Student: The target is a leucine-rich repeat domain-containing protein from Nostoc, possibly just one domain of it.

Target: MVNTPQRFLEKIREAKNKQLKELDLSNHWFIYDKEKLTEIPVEVFELEWLEVLDLSGNKLTTLPEAIARLQQLTSLDLSSNQLTTLPEAIASLQQLTS

Starting nanobody: QVQLVESGGGLVQPGGRLRLSCAASGFEFHLYEMQWYRQSPGTERELVAAISLGGGTTDYGDSVKGRFTISRDNAKTTVYLEMNSLKPEDTATYYCSAIYFSRQYWGRGTQVTVSS

In silico complex, binder last:
Amino acid sequence: MVNTPQRFLEKIREAKNKQLKELDLSNHWFIYDKEKLTEIPVEVFELEWLEVLDLSGNKLTTLPEAIARLQQLTSLDLSSNQLTTLPEAIASLQQLTS
Amino acid sequence: QVQLVESGGGLVQPGGRLRLSCAASGFEFHLYEMQWYRQSPGTERELVAAISLGGGTTDYGDSVKGRFTISRDNAKTTVYLEMNSLKPEDTATYYCSAIYFSRQYWGRGTQVTVSS
């Protein structure tokens, strides 16, 4: 259903299985393939222990309300996406420093 | 300390094959995307192949697609590049690279020369 590129699915699975506090879903590498996220995979929001989330270099246009579930985030990188606004829910992420 | 050590380069005739290896140490290898780059004199370094953490996704430059195969063995912390049907234009220094977030580590390179 969700057309999340396999390489991102591998990163999410690793973070879930080992309860990693950092998840790199950035897309800094273009090697002839435009495998960019257009939406955040819903499984990311299950990882409520995350402290660092990098979504830079993708094609995100919105940031869903579910982002507020990630209350442990101290770093959220949304650079180089297609966002026009940030949702009000992001204000509830009180530990965010970047 | 982070180390990436390439090996397997050499001189080969057109149509030949080589297998490059990159032995990695000093970091959590299974968390890194691995890549091969190459650079010929007078050119910019170009991305040749990339492989995801578990090896489920690979991608290749157009000029090597169908001829080169990237693979990794996470238990041996090693990434490979199988090069088949080599052409003179494949002559270059080949570099192994590991990437995590925006950090990129590089090996010193191994020379591949394809000449008749």

How does this binder sit?

Tutor: Every structure and binding effect here is computed, not measured. Numbering runs sequentially along each chain. The binder's CDR1 and CDR2 meet a charged target helix: binder Glu33 forms salt bridges with Arg7 and Lys11, while CDR2 hydrogen-bonds to Glu10. CDR3 reaches the target's strands around Glu22 and Asp24, and several binder residues rest against Trp29 in a target loop. This design is our first template, the one to beat.

Student: What does S52G+T57H do in CDR2? Binder Ser52 lies against target Arg7 and hydrogen-bonds to Glu10, while Thr57 grazes target Gln6, Arg7 and Glu35.

Tutor: The variant ranks worse and has no reliable pose. Losing the serine hydroxyl or adding a bulky histidine could be responsible; the pair cannot tell us which.

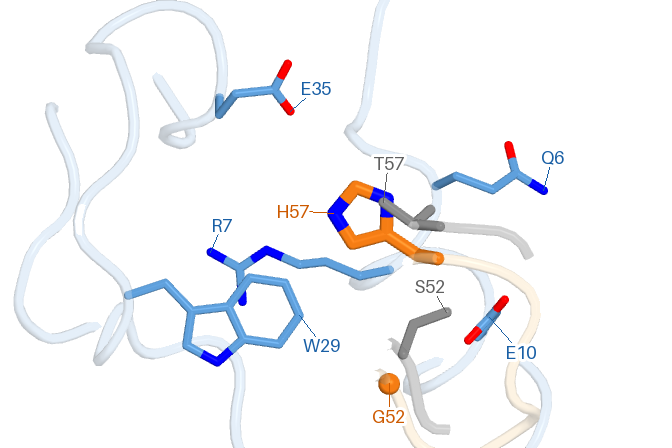
S52G+T57H near target Gln6, Arg7, Glu10 and Glu35, with old side chains gray, new ones orange and target residues blue. Each close-up shows one of several predicted models, with close polar atoms joined by dashes; the text counts only contacts that most of the models share.

Student: And D59Y, where the CDR2 aspartate touches target Ile31?

Tutor: Predicted affinity falls. The complex is too uncertain to show where the ring goes, so contacts offer no explanation.

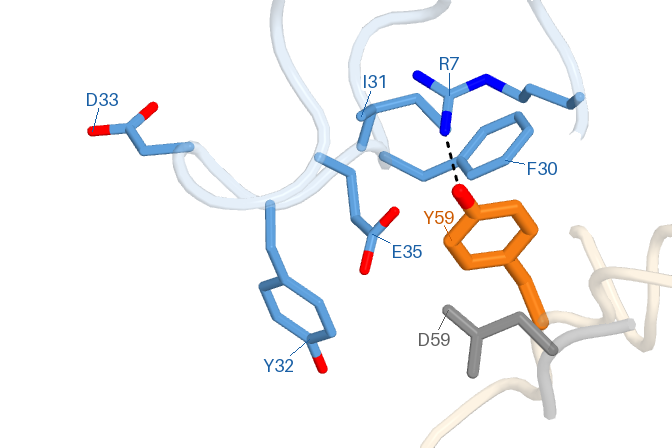
D59Y beside target Phe30, Ile31 and Tyr32.

Student: What about T57A, at the threonine that skims target Gln6, Arg7 and Glu35?

Tutor: It is computed to be favorable and becomes the template. Alanine only brushes target Gln6, Arg7 and Glu10. With little contact to lose, a smaller side chain may let the loop settle more comfortably against the helix.

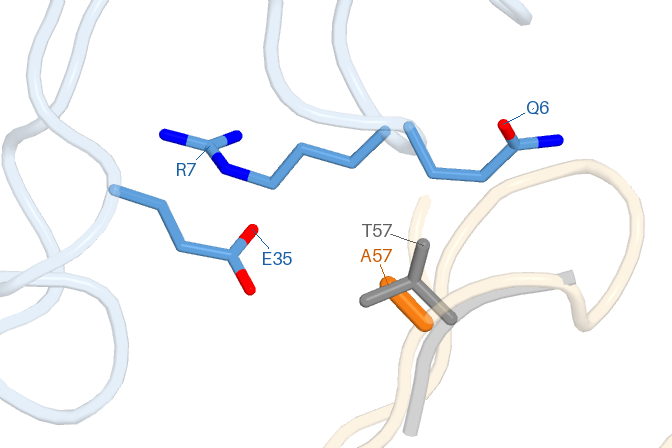
T57A with target Gln6, Arg7 and Glu35.

Student: S52M replaces the serine that contacts target Arg7 and Glu10. What happens?

Tutor: Predicted affinity falls sharply, and no dependable pose emerges. Methionine is longer and cannot donate the hydroxyl's hydrogen bond. Both variants lacking this serine lose ground, which suggests that its bond to target Glu10 matters.

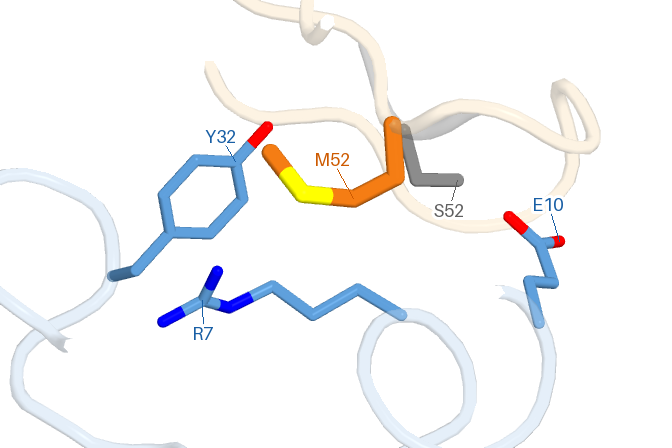
S52M laid onto the earlier design's pose, near target Arg7, Glu10 and Tyr32.

Student: How about G54N? That CDR2 glycine bonds to target Glu10 through its backbone.

Tutor: The predicted effect is neutral, so glycine stays. Asparagine keeps the backbone bond and adds some packing against Glu10. The bond needs no side chain, which probably explains the tolerance.

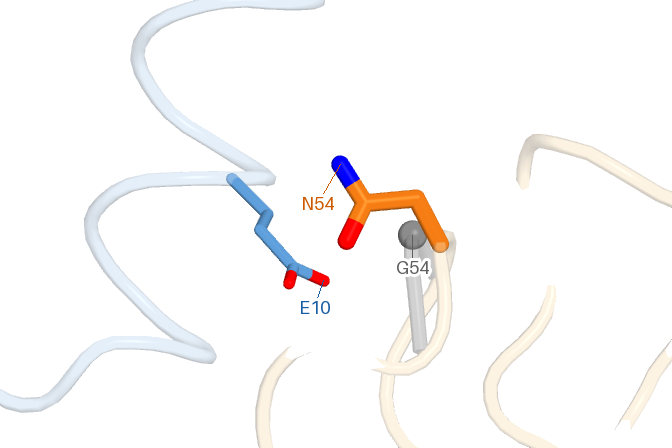
G54N next to target Glu10.

Student: In CDR1, binder Leu31 leans on target Glu14. What does L31I change?

Tutor: It ranks about the same and is not kept. Isoleucine makes only glancing contact with target Glu14 and Leu20, so close packing here seems to contribute little.

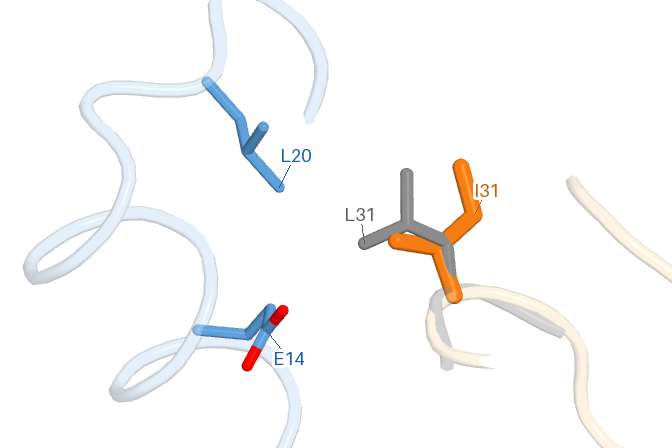
L31I with target Glu14 and Leu20.

Student: In CDR3, Tyr100 hydrogen-bonds to target Glu22. How does Y100N fare?

Tutor: The predicted effect is strongly negative, with no trustworthy pose. Asparagine can form hydrogen bonds too, but it may be too short to reach the target's strand.

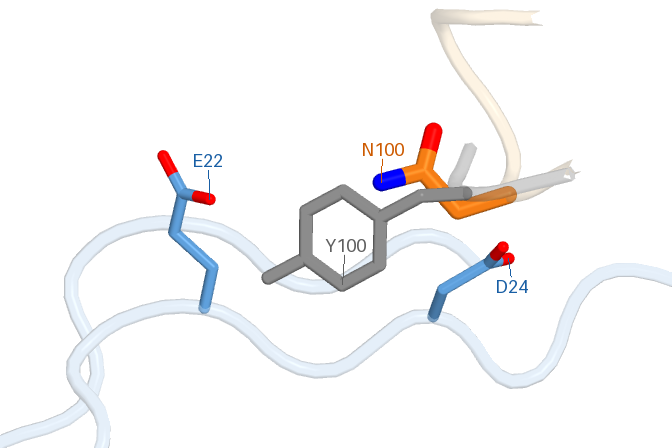
Y100N placed on the earlier design's pose, by target Glu22 and Asp24.

Student: What of L53I in CDR2? The leucine rests on target Lys11 and makes a backbone hydrogen bond to Glu10.

Tutor: Predicted affinity rises, and the template now carries Ile53. It packs against target Glu10, Lys11 and Glu14, although that backbone bond and binder Leu31's packing on Glu14 drop away. Charged side chains have hydrocarbon stems, and isoleucine's earlier branching plausibly fits this trio better.

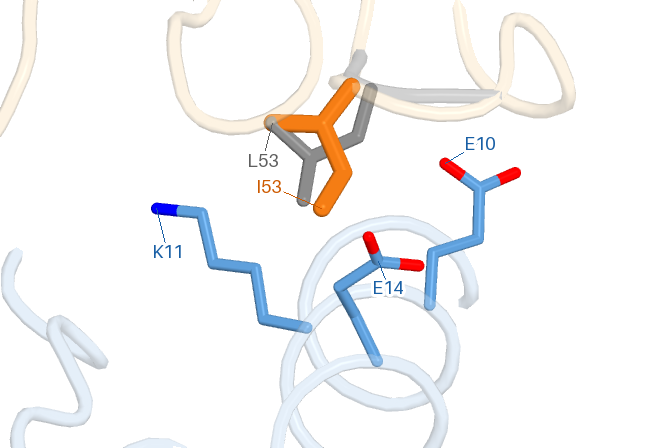
L53I against target Glu10, Lys11 and Glu14.

Student: I53S+Y100R alters both that isoleucine on the helix and the tyrosine bonded to target Glu22. What is the result?

Tutor: Together they rank worse. Serine hardly reaches target Glu10 and Lys11. Arginine forms a salt bridge with target Glu22, bonds to its backbone and packs against Asp24. Lost helix packing may outweigh those additions, though neither mutation is isolated.

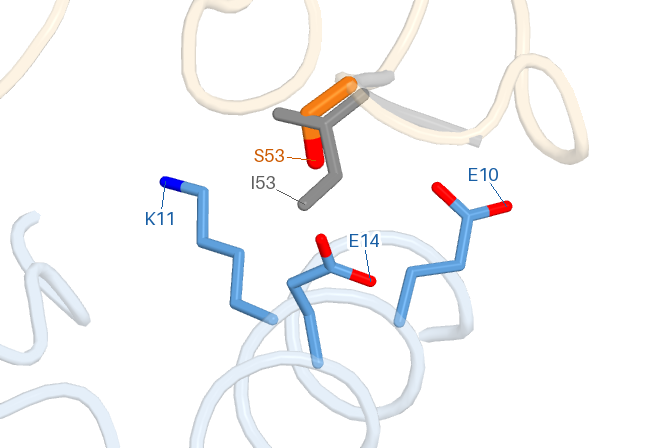
The I53S site of I53S+Y100R, with target Glu10, Lys11 and Glu14.

Student: And I53A alone, in place of the isoleucine spanning target Glu10, Lys11 and Glu14?

Tutor: That is computed to be highly unfavorable, and the pose becomes uncertain. A methyl group presumably cannot cover those three stems. As with serine, the result suggests a need for nonpolar bulk.

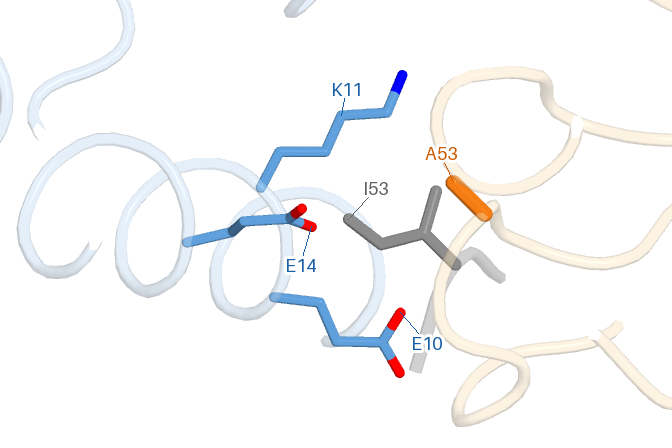
I53A facing target Glu10, Lys11 and Glu14.

Student: What does D59Y do on the present template, where Asp59 touches target Phe30 and Ile31?

Tutor: Predicted affinity is essentially unchanged, and the template stands. Tyrosine lies against target Tyr32 instead, perhaps trading one contact for another of similar worth. The same mutation ranks worse on the starting design, so its effect appears to depend on context.

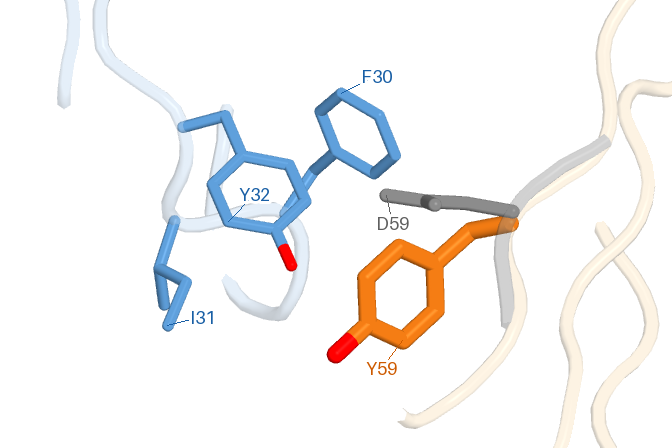
D59Y near target Phe30, Ile31 and Tyr32.

Student: CDR3's Phe101 covers target Glu22, Leu23, Asp24, Val52 and Asp54, with a backbone bond to Asp24. What about F101K?

Tutor: It ranks far worse, without a credible pose. Lysine complements the three acids in charge, but a thin, flexible chain probably cannot replace a flat ring lying across the strands.

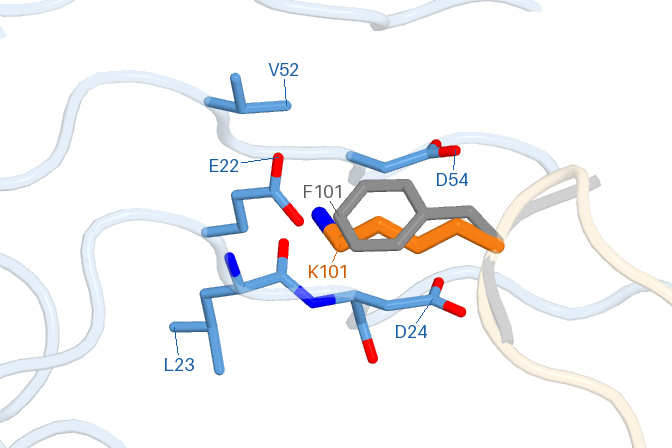
F101K overlaid on the earlier design's pose, with target Glu22, Leu23, Asp24, Val52 and Asp54.

Student: How does D59Y+Y100R do? Binder Asp59 is still on target Phe30 and Ile31, and Tyr100 on Glu22.

Tutor: The predicted effect is positive, and both mutations enter the template. Tyr59 now packs against target Arg7, Phe30 and Glu35, while Arg100 makes a salt bridge with target Glu22 and bonds to its backbone. Binder His30 loses its contacts with target Glu14, and Ala57 its packing on Arg7. Since D59Y alone is neutral, arginine may supply the gain, but the tyrosine also sits differently, so the two could be cooperating.

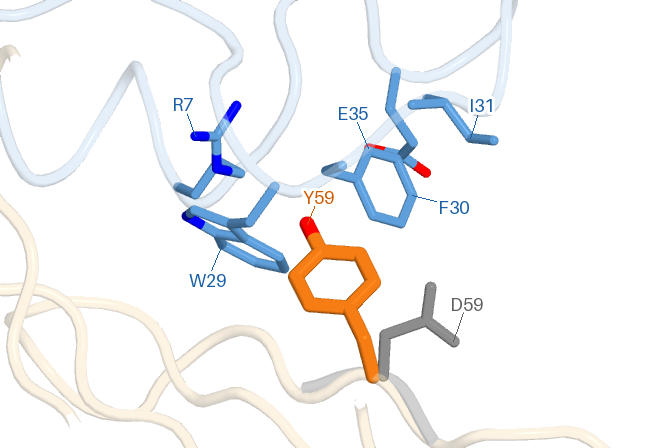
The D59Y site of D59Y+Y100R, among target Arg7, Trp29, Phe30, Ile31 and Glu35.

Student: What follows from R100M, given arginine's two links to target Glu22?

Tutor: Predicted affinity falls steeply, and the binder cannot be placed with confidence. Methionine has length but no charge or side-chain hydrogen-bond donor. Taken with tyrosine and asparagine, this suggests the position needs both reach and a donor.

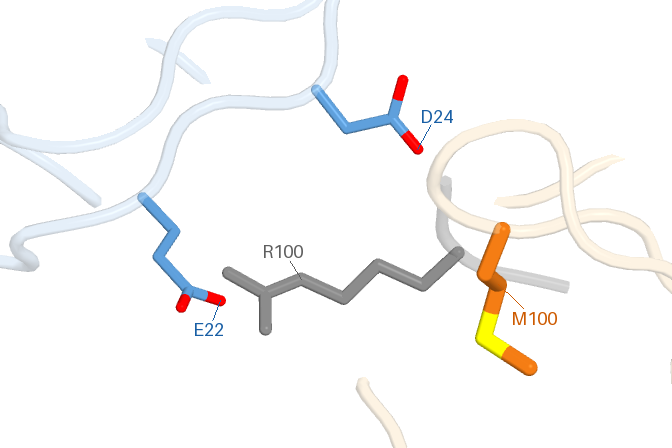
R100M beside target Glu22 and Asp24.

Student: And G55S, at a CDR2 glycine that only grazes target Glu10?

Tutor: This variant ranks much worse and yields no convincing pose. So faint a contact does not explain that. Glycine may permit a backbone turn that aims its neighbors at Glu10.

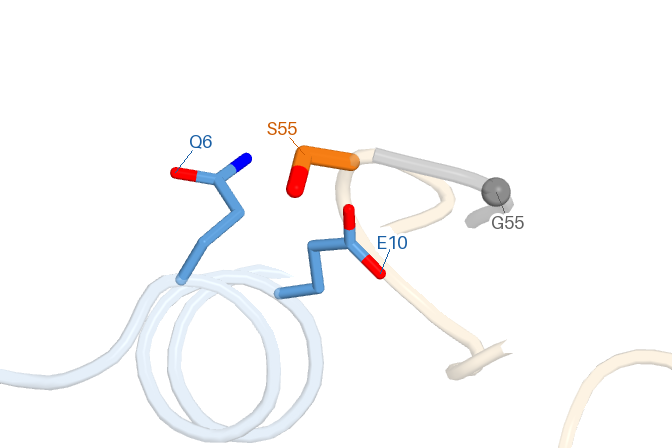
G55S set onto the earlier design's pose, near target Gln6 and Glu10.

Student: What about S102L in CDR3, where serine lightly touches target His28?

Tutor: The predicted effect is negligible, so serine stays. Leucine packs against target Ser26 and His28, while binder Tyr59 gains contact with target Ile31 and Arg100 with Asp24. More contacts need not mean a better ranking.

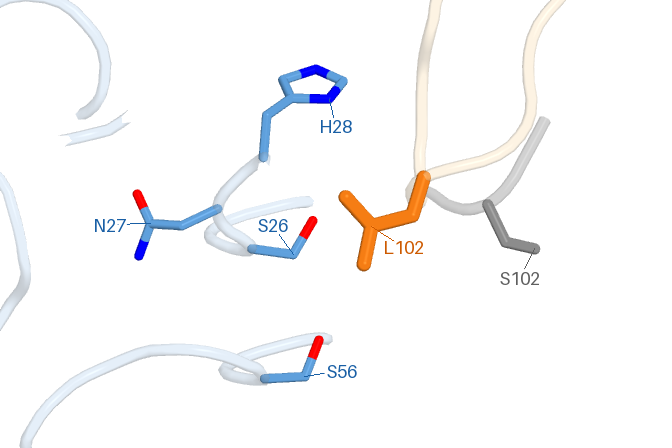
S102L with target Ser26, Asn27 and His28.

Student: Which design is best overall?

Tutor: The one carrying T57A+L53I+D59Y+Y100R. It ranks far better than the start, and its modelled interface is confident.

Final design: QVQLVESGGGLVQPGGRLRLSCAASGFEFHLYEMQWYRQSPGTERELVAAISIGGGATYYGDSVKGRFTISRDNAKTTVYLEMNSLKPEDTATYYCSAIRFSRQYWGRGTQVTVSS

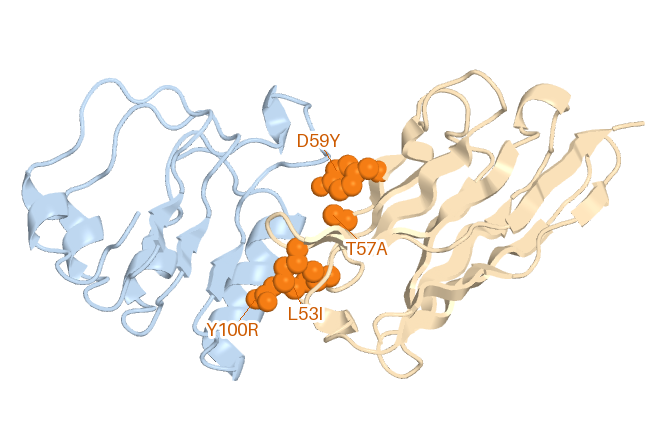
The final complex, with the target pale blue, the binder pale orange and side chains that differ from the start as orange spheres.

Student: So what does this target want from a binder?

Tutor: At the target's helix, the predictions favor a branched nonpolar side chain like binder Ile53 across Glu10, Lys11 and Glu14, with binder Ser52 and the backbones of Gly54 and Gly56 bonding to Glu10. They also favor glycine at binder position 55 and a small residue at 57. Binder Glu33 pairs with target Arg7 and Lys11 and joins Gln35, Ala50 and Ile99 around target Trp29, though no variant probes those positions.

At the target's strands, they favor a long, ideally positive hydrogen-bond donor at binder position 100 for Glu22, and an aromatic ring at 101. Binder Tyr59 is favored only alongside Arg100, while the mutations at 31, 54 and 102 make little difference. The changes to avoid are shrinking binder position 53, replacing Ser52 or Gly55, putting a short or nonpolar residue at 100, and trading Phe101's ring for a charge.